Side-chain substitutions in a minibinder designed against a DUF721 domain-containing protein

A binder for this site has to cover helices rich in leucine, isoleucine and valine while accommodating the acidic and basic side chains scattered among them. Burying nonpolar surface is generally favorable, but burying a charge without a partner is costly. The target was a DUF721 domain-containing protein from the Bacteroidota/Chlorobiota group, possibly a single domain of it, and the binder was an 86-residue, three-helix minibinder. All structures were computed, and each effect came from comparing predicted interfaces, with nothing measured.

Target sequence: MAKRTQRYKKVLQIDKILGDVVENIVDKKKSPLLRIEMAWNNALSSAIAKNCTPERFRRGVLTVKCTNSIWKSEMLFYKDELIERINKELGEELIKDIFFV

Starting binder sequence: SNDEENAQELIKLLRAHFRAASAYKSTVKEADAAGGASPAHEKAEMDALKAIHKNVMKLVVVILKLDPEAVAPGEKLLELSEELVQ

Here is the predicted structure of the unmutated complex.
Amino acid sequence: MAKRTQRYKKVLQIDKILGDVVENIVDKKKSPLLRIEMAWNNALSSAIAKNCTPERFRRGVLTVKCTNSIWKSEMLFYKDELIERINKELGEELIKDIFFV
Amino acid sequence: SNDEENAQELIKLLRAHFRAASAYKSTVKEADAAGGASPAHEKAEMDALKAIHKNVMKLVVVILKLDPEAVAPGEKLLELSEELVQ
């Protein structure tokens, strides 16, 4: 009982510290991909985020890997809305296009 | 670039960590709902804690490559993660 409670609290502490550290890395703007990863998970549903993941960002083009062709087709249909929504979360027009694989 | 490669590795490790943390939290909830932990619940809990420990060690390495000033939070992460498996 007490040991499990202490371990649970430690896992929560680990998660908090990791969040703070990642946020500092983002603030230093060391990686556009990391910024996009955070925005993707914040702006989109967990179902989308689990099945469609940012993999690469280069020259304004975000490559997103989808778990299957159904997700790829769905995301492709909504591509312009996705770009708008993620850029709004980012606070700038960083993403110009998305390439779904 | 080196920072892009390190960021890709950080993303992979964060995803792995939150899966392990989620598995641990689910196992604790299942044990509470069952009115106590079975040997299977205890094994699943320890397996998840070991995964968290392993992933945190890898995370700290990559974090320090991306932010060398993160020594203090890195040390705290290692300390907490080791205490999970003691």

Each step altered the working design, meaning the best binder up to that point. Substituted positions always belong to the binder.

Step 1. The substitution was V to I at position 85, in helix 3, where valine made no persistent contact with the target. The predicted hold on the target was neither tighter nor looser. Isoleucine found no lasting partner either, so its extra carbon probably had nothing to cover. Valine was retained.

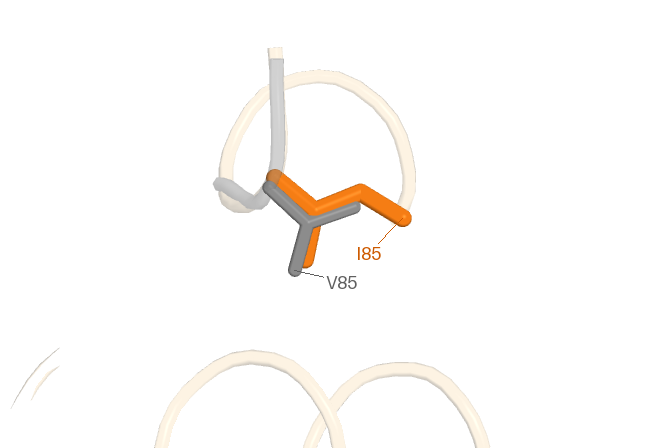
V to I at position 85, with the old side chain gray and the new one orange; target residues, blue in the close-ups, are too distant to appear here. Only one of the repeated predictions is pictured each time, with dashes for its possible hydrogen bonds; the text counts only contacts that most of the models share.

Step 2. L to I at position 66, in helix 2, replaced a leucine resting against target I25. The predicted outcome for engagement of the target was no change. Isoleucine kept that contact and made a backbone hydrogen bond with target K30, while binder Q8 lost target L33. The two isomers seemed to cover the patch about equally well, and leucine stayed.

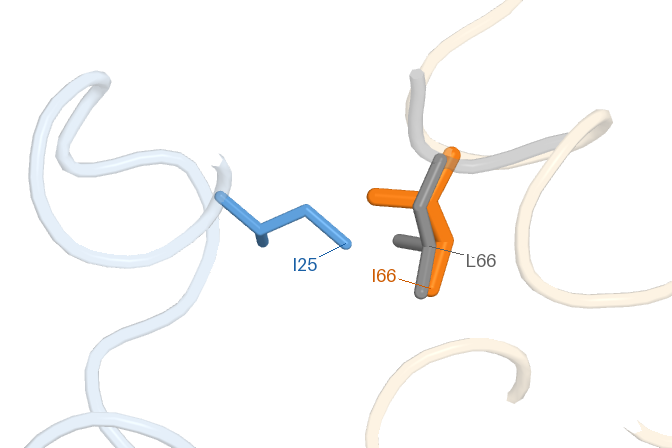
L to I at position 66, beside target I25.

Step 3. Three substitutions were combined: D to H at position 67 and L to F at positions 77 and 80. Binder D67, in a loop, had formed a salt bridge with target K28. In helix 3, L77 had touched target I14, I17 and L18, and L80 had touched target K10, Q13 and I14. Relative to the working design, this variant reduced predicted binding. H67 lay against target I25 without the salt bridge, F77 kept the leucine's partners, and F80 touched target I14 and I17. The lost charge pair or the bulkier rings could have been responsible, and the set was discarded.

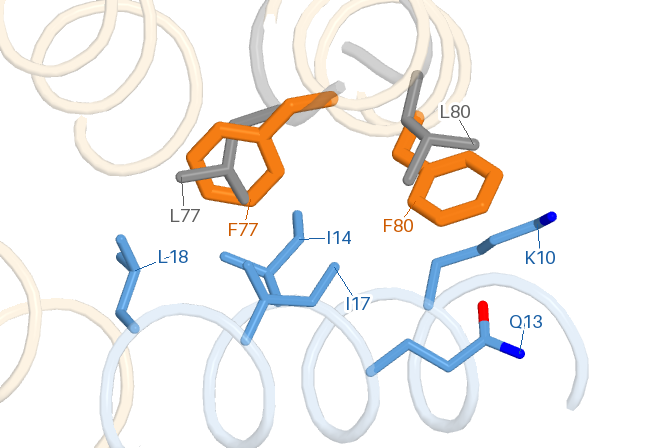
L to F at positions 77 and 80, with target K10, Q13, I14, I17 and L18.

Step 4. K to Y at position 76, in helix 3, replaced a lysine lying along target I17. With tyrosine present, modelled binding appeared unaffected. The new residue still touched target I17 and added a hydrogen bond to target Q13, which may have been worth little more than a bond to water. Lysine was kept.

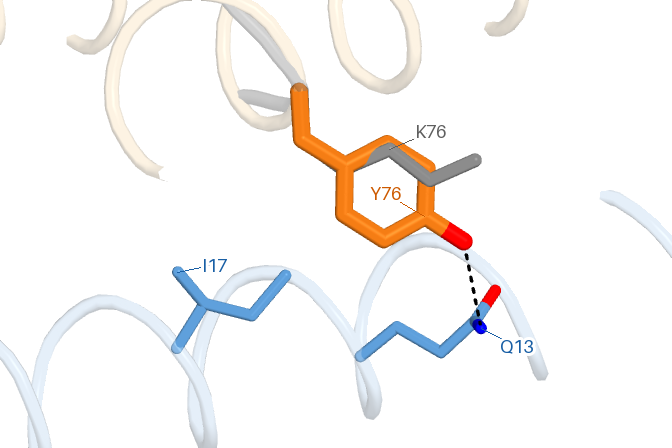
K to Y at position 76, with target Q13 and I17.

Step 5. Q to N at position 86 shortened the binder's last residue, which had made backbone hydrogen bonds with target K3 and R7. The computed hold was no tighter and no looser. Asparagine only grazed those residues, suggesting that the terminal bonds contributed little. It was not adopted.

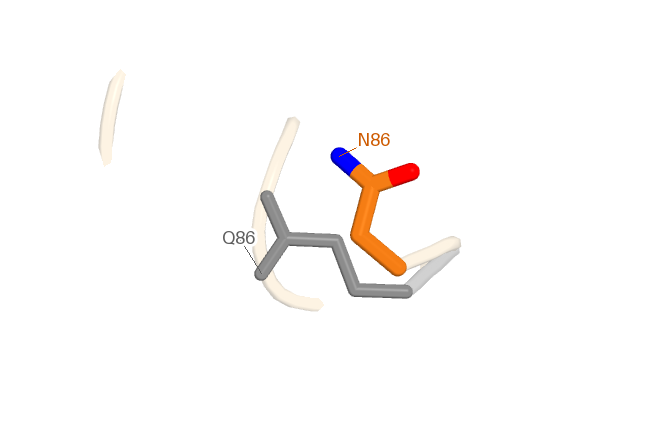
Q to N at position 86, with no target residue near enough to be drawn.

Step 6. This step combined H to Y at position 17, E to D at position 45 and D to W at position 67. Binder H17, in helix 1, had hydrogen-bonded to target D15 and touched target L18. Binder E45, in helix 2, had lain against target R4 in a salt bridge, and D67 had paired with target K28. The outcome for predicted engagement was a large loss. The binder took a different pose, in which Y17 touched target V11, I14, D15 and L18, D45 kept its salt bridge, and W67 had no stable partner. As in step 3, a decline accompanied removal of D67, although neither step isolated it. All three substitutions were dropped.

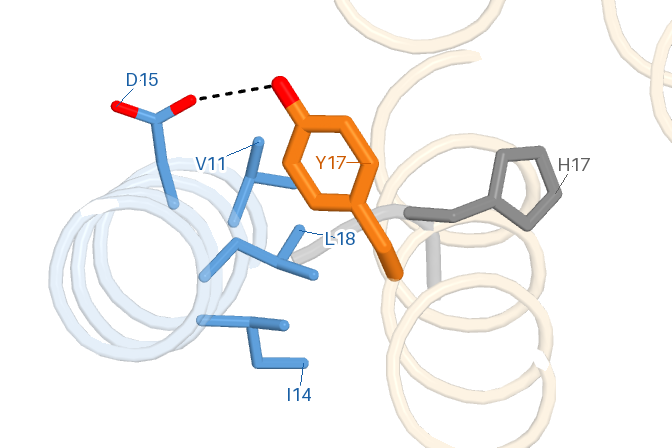
H to Y at position 17, with the old binder overlaid on the new pose, and target V11, I14, D15 and L18.

Step 7. L to M at position 66 again replaced the leucine against target I25. This variant improved predicted binding over the working design. Methionine touched the same residue, so the contacts did not explain the gain, though its flexible, unbranched chain may have fitted these surroundings better than either branched isomer. The variant became the working design.

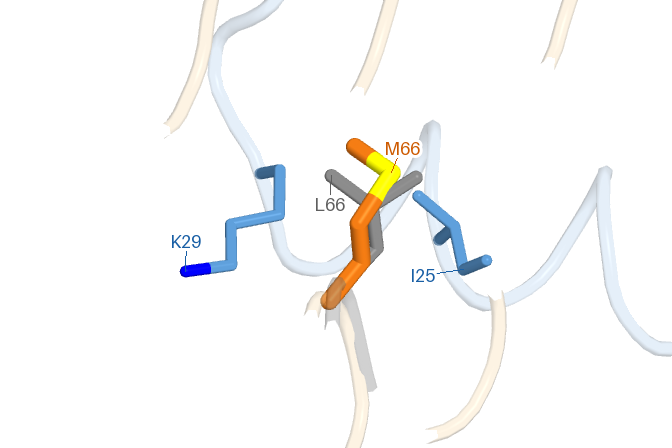
L to M at position 66, with target I25 and K29.

Step 8. E to M at position 45 removed the charge that had paired with target R4. Predicted binding appeared unaffected. Methionine lay against the arginine without a salt bridge, and binder Y24 lost its hydrogen bond to the backbone of target Y8. The charge pair was perhaps worth no more than nonpolar contact here. Glutamate remained.

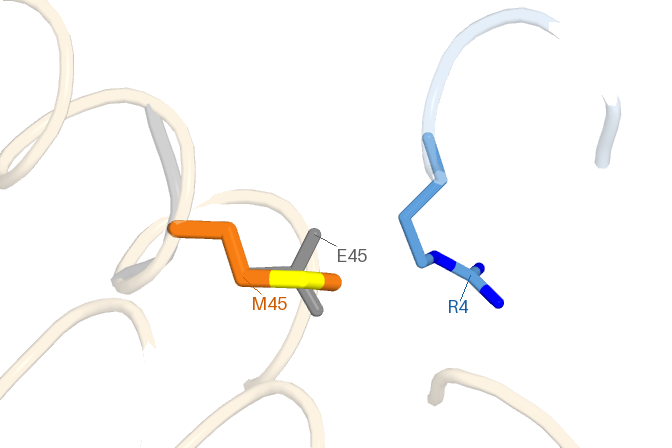
E to M at position 45, beside target R4.

Step 9. The substitution was L to E at position 49, in helix 2, where leucine only brushed target R7 and V11. The modelled hold neither tightened nor loosened. Glutamate formed a salt bridge with target R7, and binder D32 gained one with target R4, while binder V28 lost contact with that arginine. The cost of stripping water from the charges may have offset their attraction. Leucine was retained.

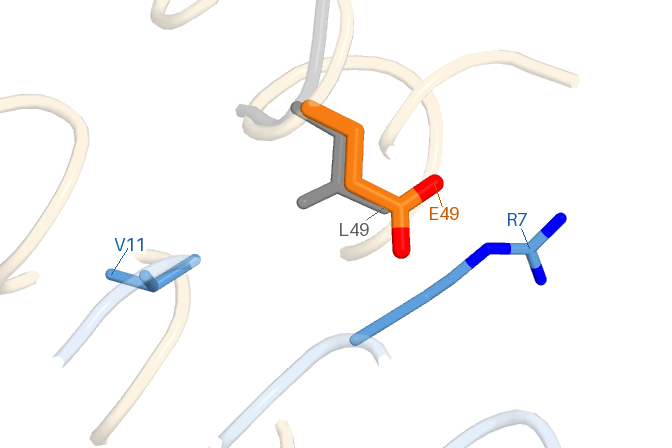
L to E at position 49, with target R7 and V11.

Step 10. H to Y at position 17 was made alone, replacing the histidine that met target D15 and L18. The outcome for computed engagement was no change. Tyrosine preserved the hydrogen bond to target D15 and touched target I14 and L18, while binder F18 lost contact with target D15. Tyrosine alone was therefore unlikely to explain step 6. It was not carried forward.

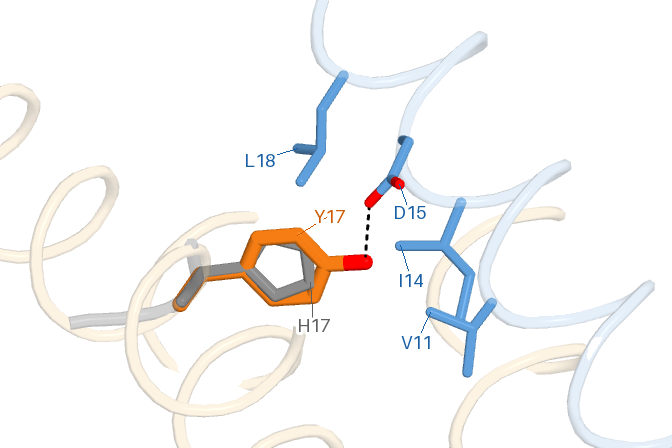
H to Y at position 17, with target V11, I14, D15 and L18.

Step 11. A to R at position 21, in helix 1, was combined with L to V at position 77 and L to F at position 80. The alanine had scarcely reached target V11 and D15, and the leucines had covered the patch around target I14. The variant did essentially nothing to predicted binding. R21 formed a salt bridge with target D15 as binder K25 lost its own, apparently exchanging one partner for another. V77 no longer reached target I14, whereas F80 added target I17 to the leucine's contacts. Gains and losses may have cancelled, and none of the three was kept.

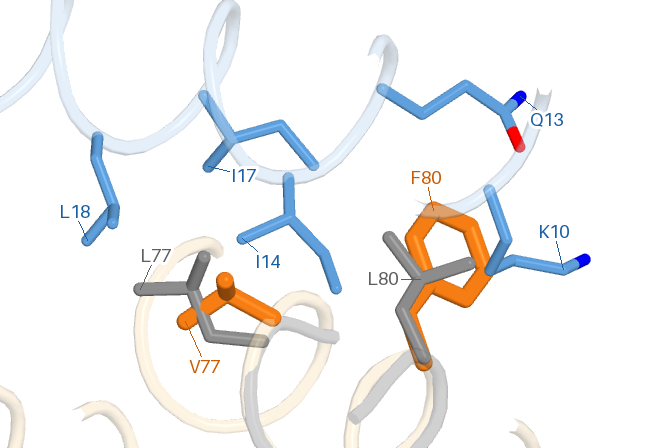
L to V at position 77 and L to F at position 80, with target K10, Q13, I14, I17 and L18.

Step 12. F to R at position 18, in helix 1, replaced a ring that had rested against target D15. In the presence of arginine, predicted binding appeared enhanced. R18 formed a salt bridge with target E37 and touched target N41. A long, positive side chain probably suited this acidic, polar region better than a ring unable to pair with a carboxylate. The variant became the working design.

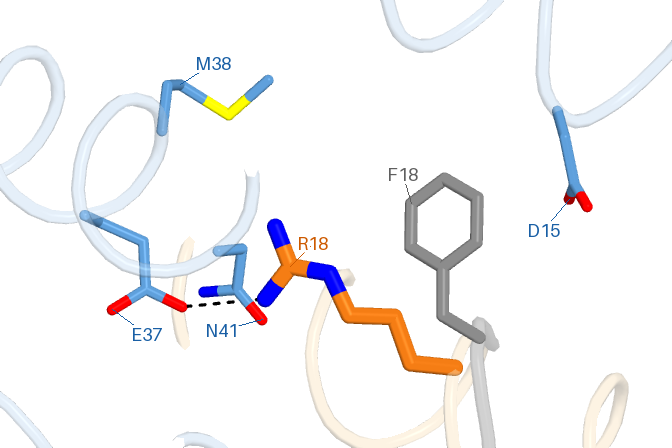
F to R at position 18, with target D15, E37, M38 and N41.

Step 13. The substitutions were R to D at position 15, R to E at position 18 and L to I at position 77. Binder R15, in helix 1, had formed salt bridges with target E37 and E55, touched target T53 and hydrogen-bonded to the backbone of target P54. Binder R18 had met target E37 and N41, and L77 had covered target I14, I17 and L18. The predicted hold was looser. Neither new acid kept a persistent contact, whereas I77 preserved the leucine's partners. Charge reversal facing the target's glutamates was the likely cause, although no substitution was isolated. The set was rejected.

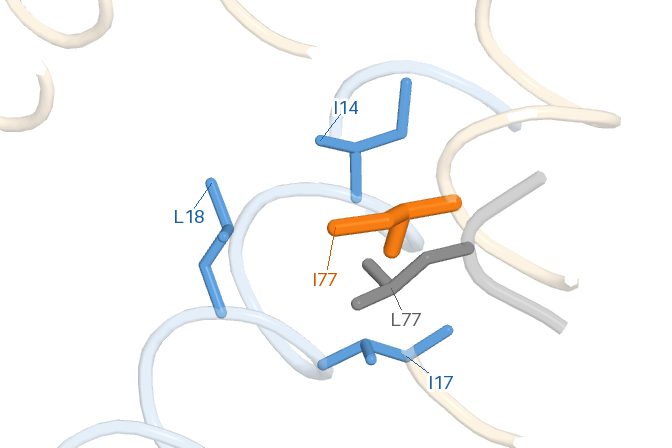
L to I at position 77, with target I14, I17 and L18.

Step 14. H to Y at position 17 was repeated, now beside binder R18, with histidine still meeting target D15 and L18. Predicted engagement showed no change. Tyrosine again kept both partners and reached target I14, suggesting that either ring could fill this role. Histidine stayed.

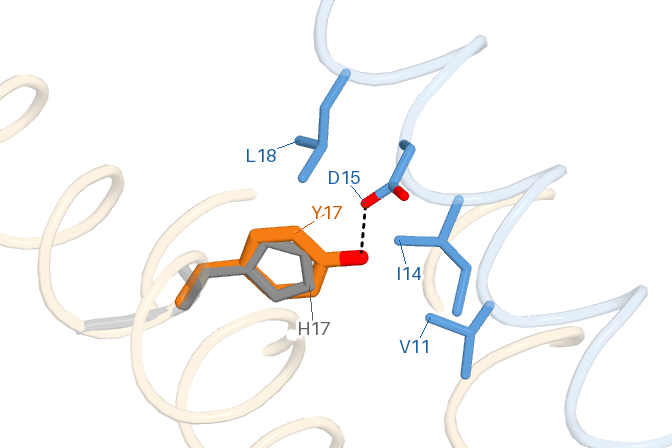
H to Y at position 17, near target V11, I14, D15 and L18.

Step 15. A to L at position 7, in helix 1, enlarged a residue that had only skimmed target S31. The variant did essentially nothing to modelled binding. Leucine reached target L34, but binder I11 lost that contact, so coverage may simply have been redistributed. Binder D67 also lost touch with target I25. Alanine was retained.

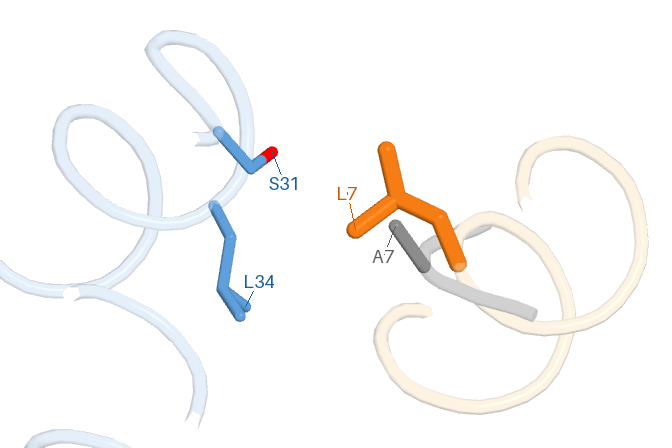
A to L at position 7, with target S31 and L34.

Step 16. This step combined A to L at position 7, H to Y at position 17 and M to L at position 66. The alanine had skimmed target S31, the histidine had met target D15 and L18, and the methionine had touched target I25 and made a backbone hydrogen bond with target K30. With all three present, predicted binding appeared enhanced. L7 rested on target S31, Y17 added target I14, and L66 touched target I25 and K29. Binder L10 gained target I25, while binder E45, I52 and D67 lost some packing. The first two substitutions had been neutral alone and the third undid the one favored in step 7, so the gain may have depended on their joint fit. The variant became the working design.

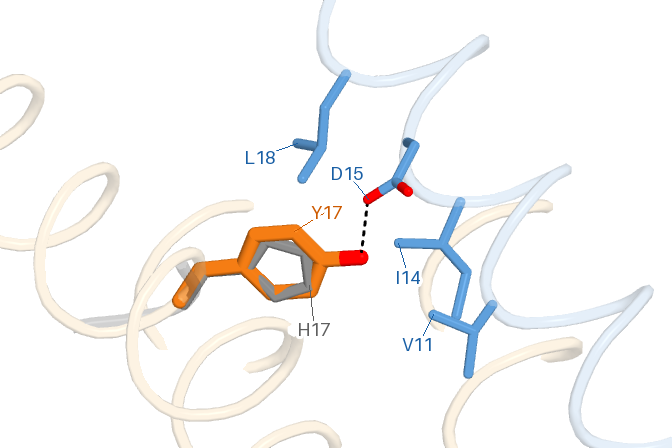
H to Y at position 17, shown with target V11, I14, D15 and L18.

Step 17. D to L at position 3, in helix 1, replaced an aspartate that lay against target K29 and formed a salt bridge with it. The computed hold was looser. Leucine still touched the lysine, and binder L66 gained a backbone hydrogen bond with it, but the charge pair was gone. That loss probably accounted for the decline, and aspartate was kept.

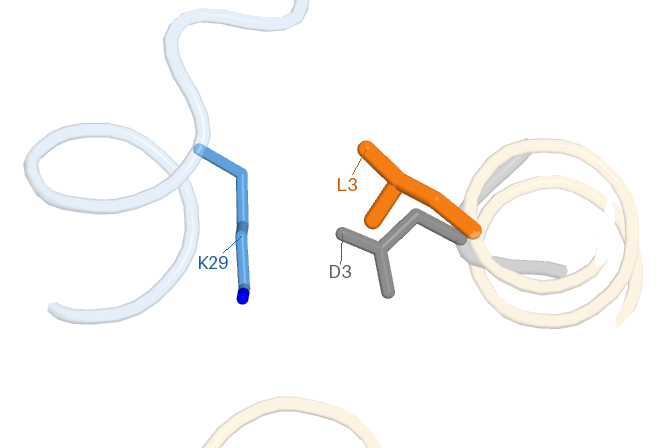
D to L at position 3, beside target K29.

The best design overall came from step 16. It differed from the start by L7, Y17 and R18, with position 66 back at leucine. Its predicted binding was far better than the starting binder's, and its interface was modelled with confidence.

Final binder sequence: SNDEENLQELIKLLRAYRRAASAYKSTVKEADAAGGASPAHEKAEMDALKAIHKNVMKLVVVILKLDPEAVAPGEKLLELSEELVQ

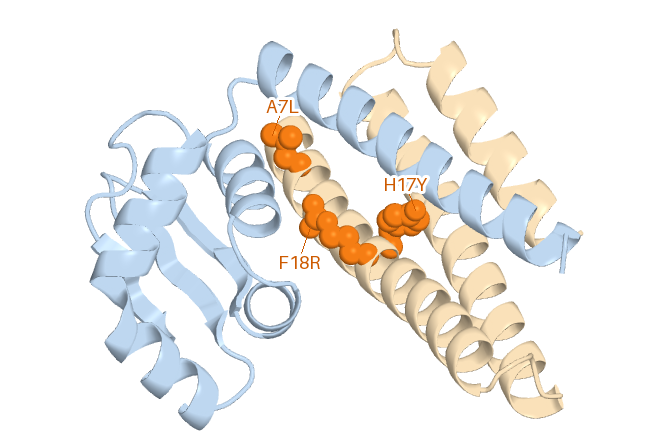
The final complex, with the target pale blue, the binder pale orange and the side chains that differ from the start as orange spheres.

The predictions favored a nonpolar core bordered by matched charges. Binder L10, I11, L14, L59, I63, L77, L80 and L84 covered the target's helices, and binder Y24 met target Y8 and V11, although most of these positions were never varied. Position 66 suited leucine or methionine against target I25, depending on its surroundings. Position 17 accepted a ring able to hydrogen-bond to target D15, and Y17 and L7 were favored only together with the return of L66.

Among the charges, the clearest predicted preferences were arginine at position 18, facing target E37, and aspartate at position 3, facing target K29. Binder R15, paired with target E37 and E55, and binder D67, paired with target K28, also seemed worth preserving, though both were altered only in combinations. The predictions argued against acids facing the target's glutamates and against removing the acids beside target K28 and K29. They gave no reward for the extra polar contacts made from positions 49 and 76.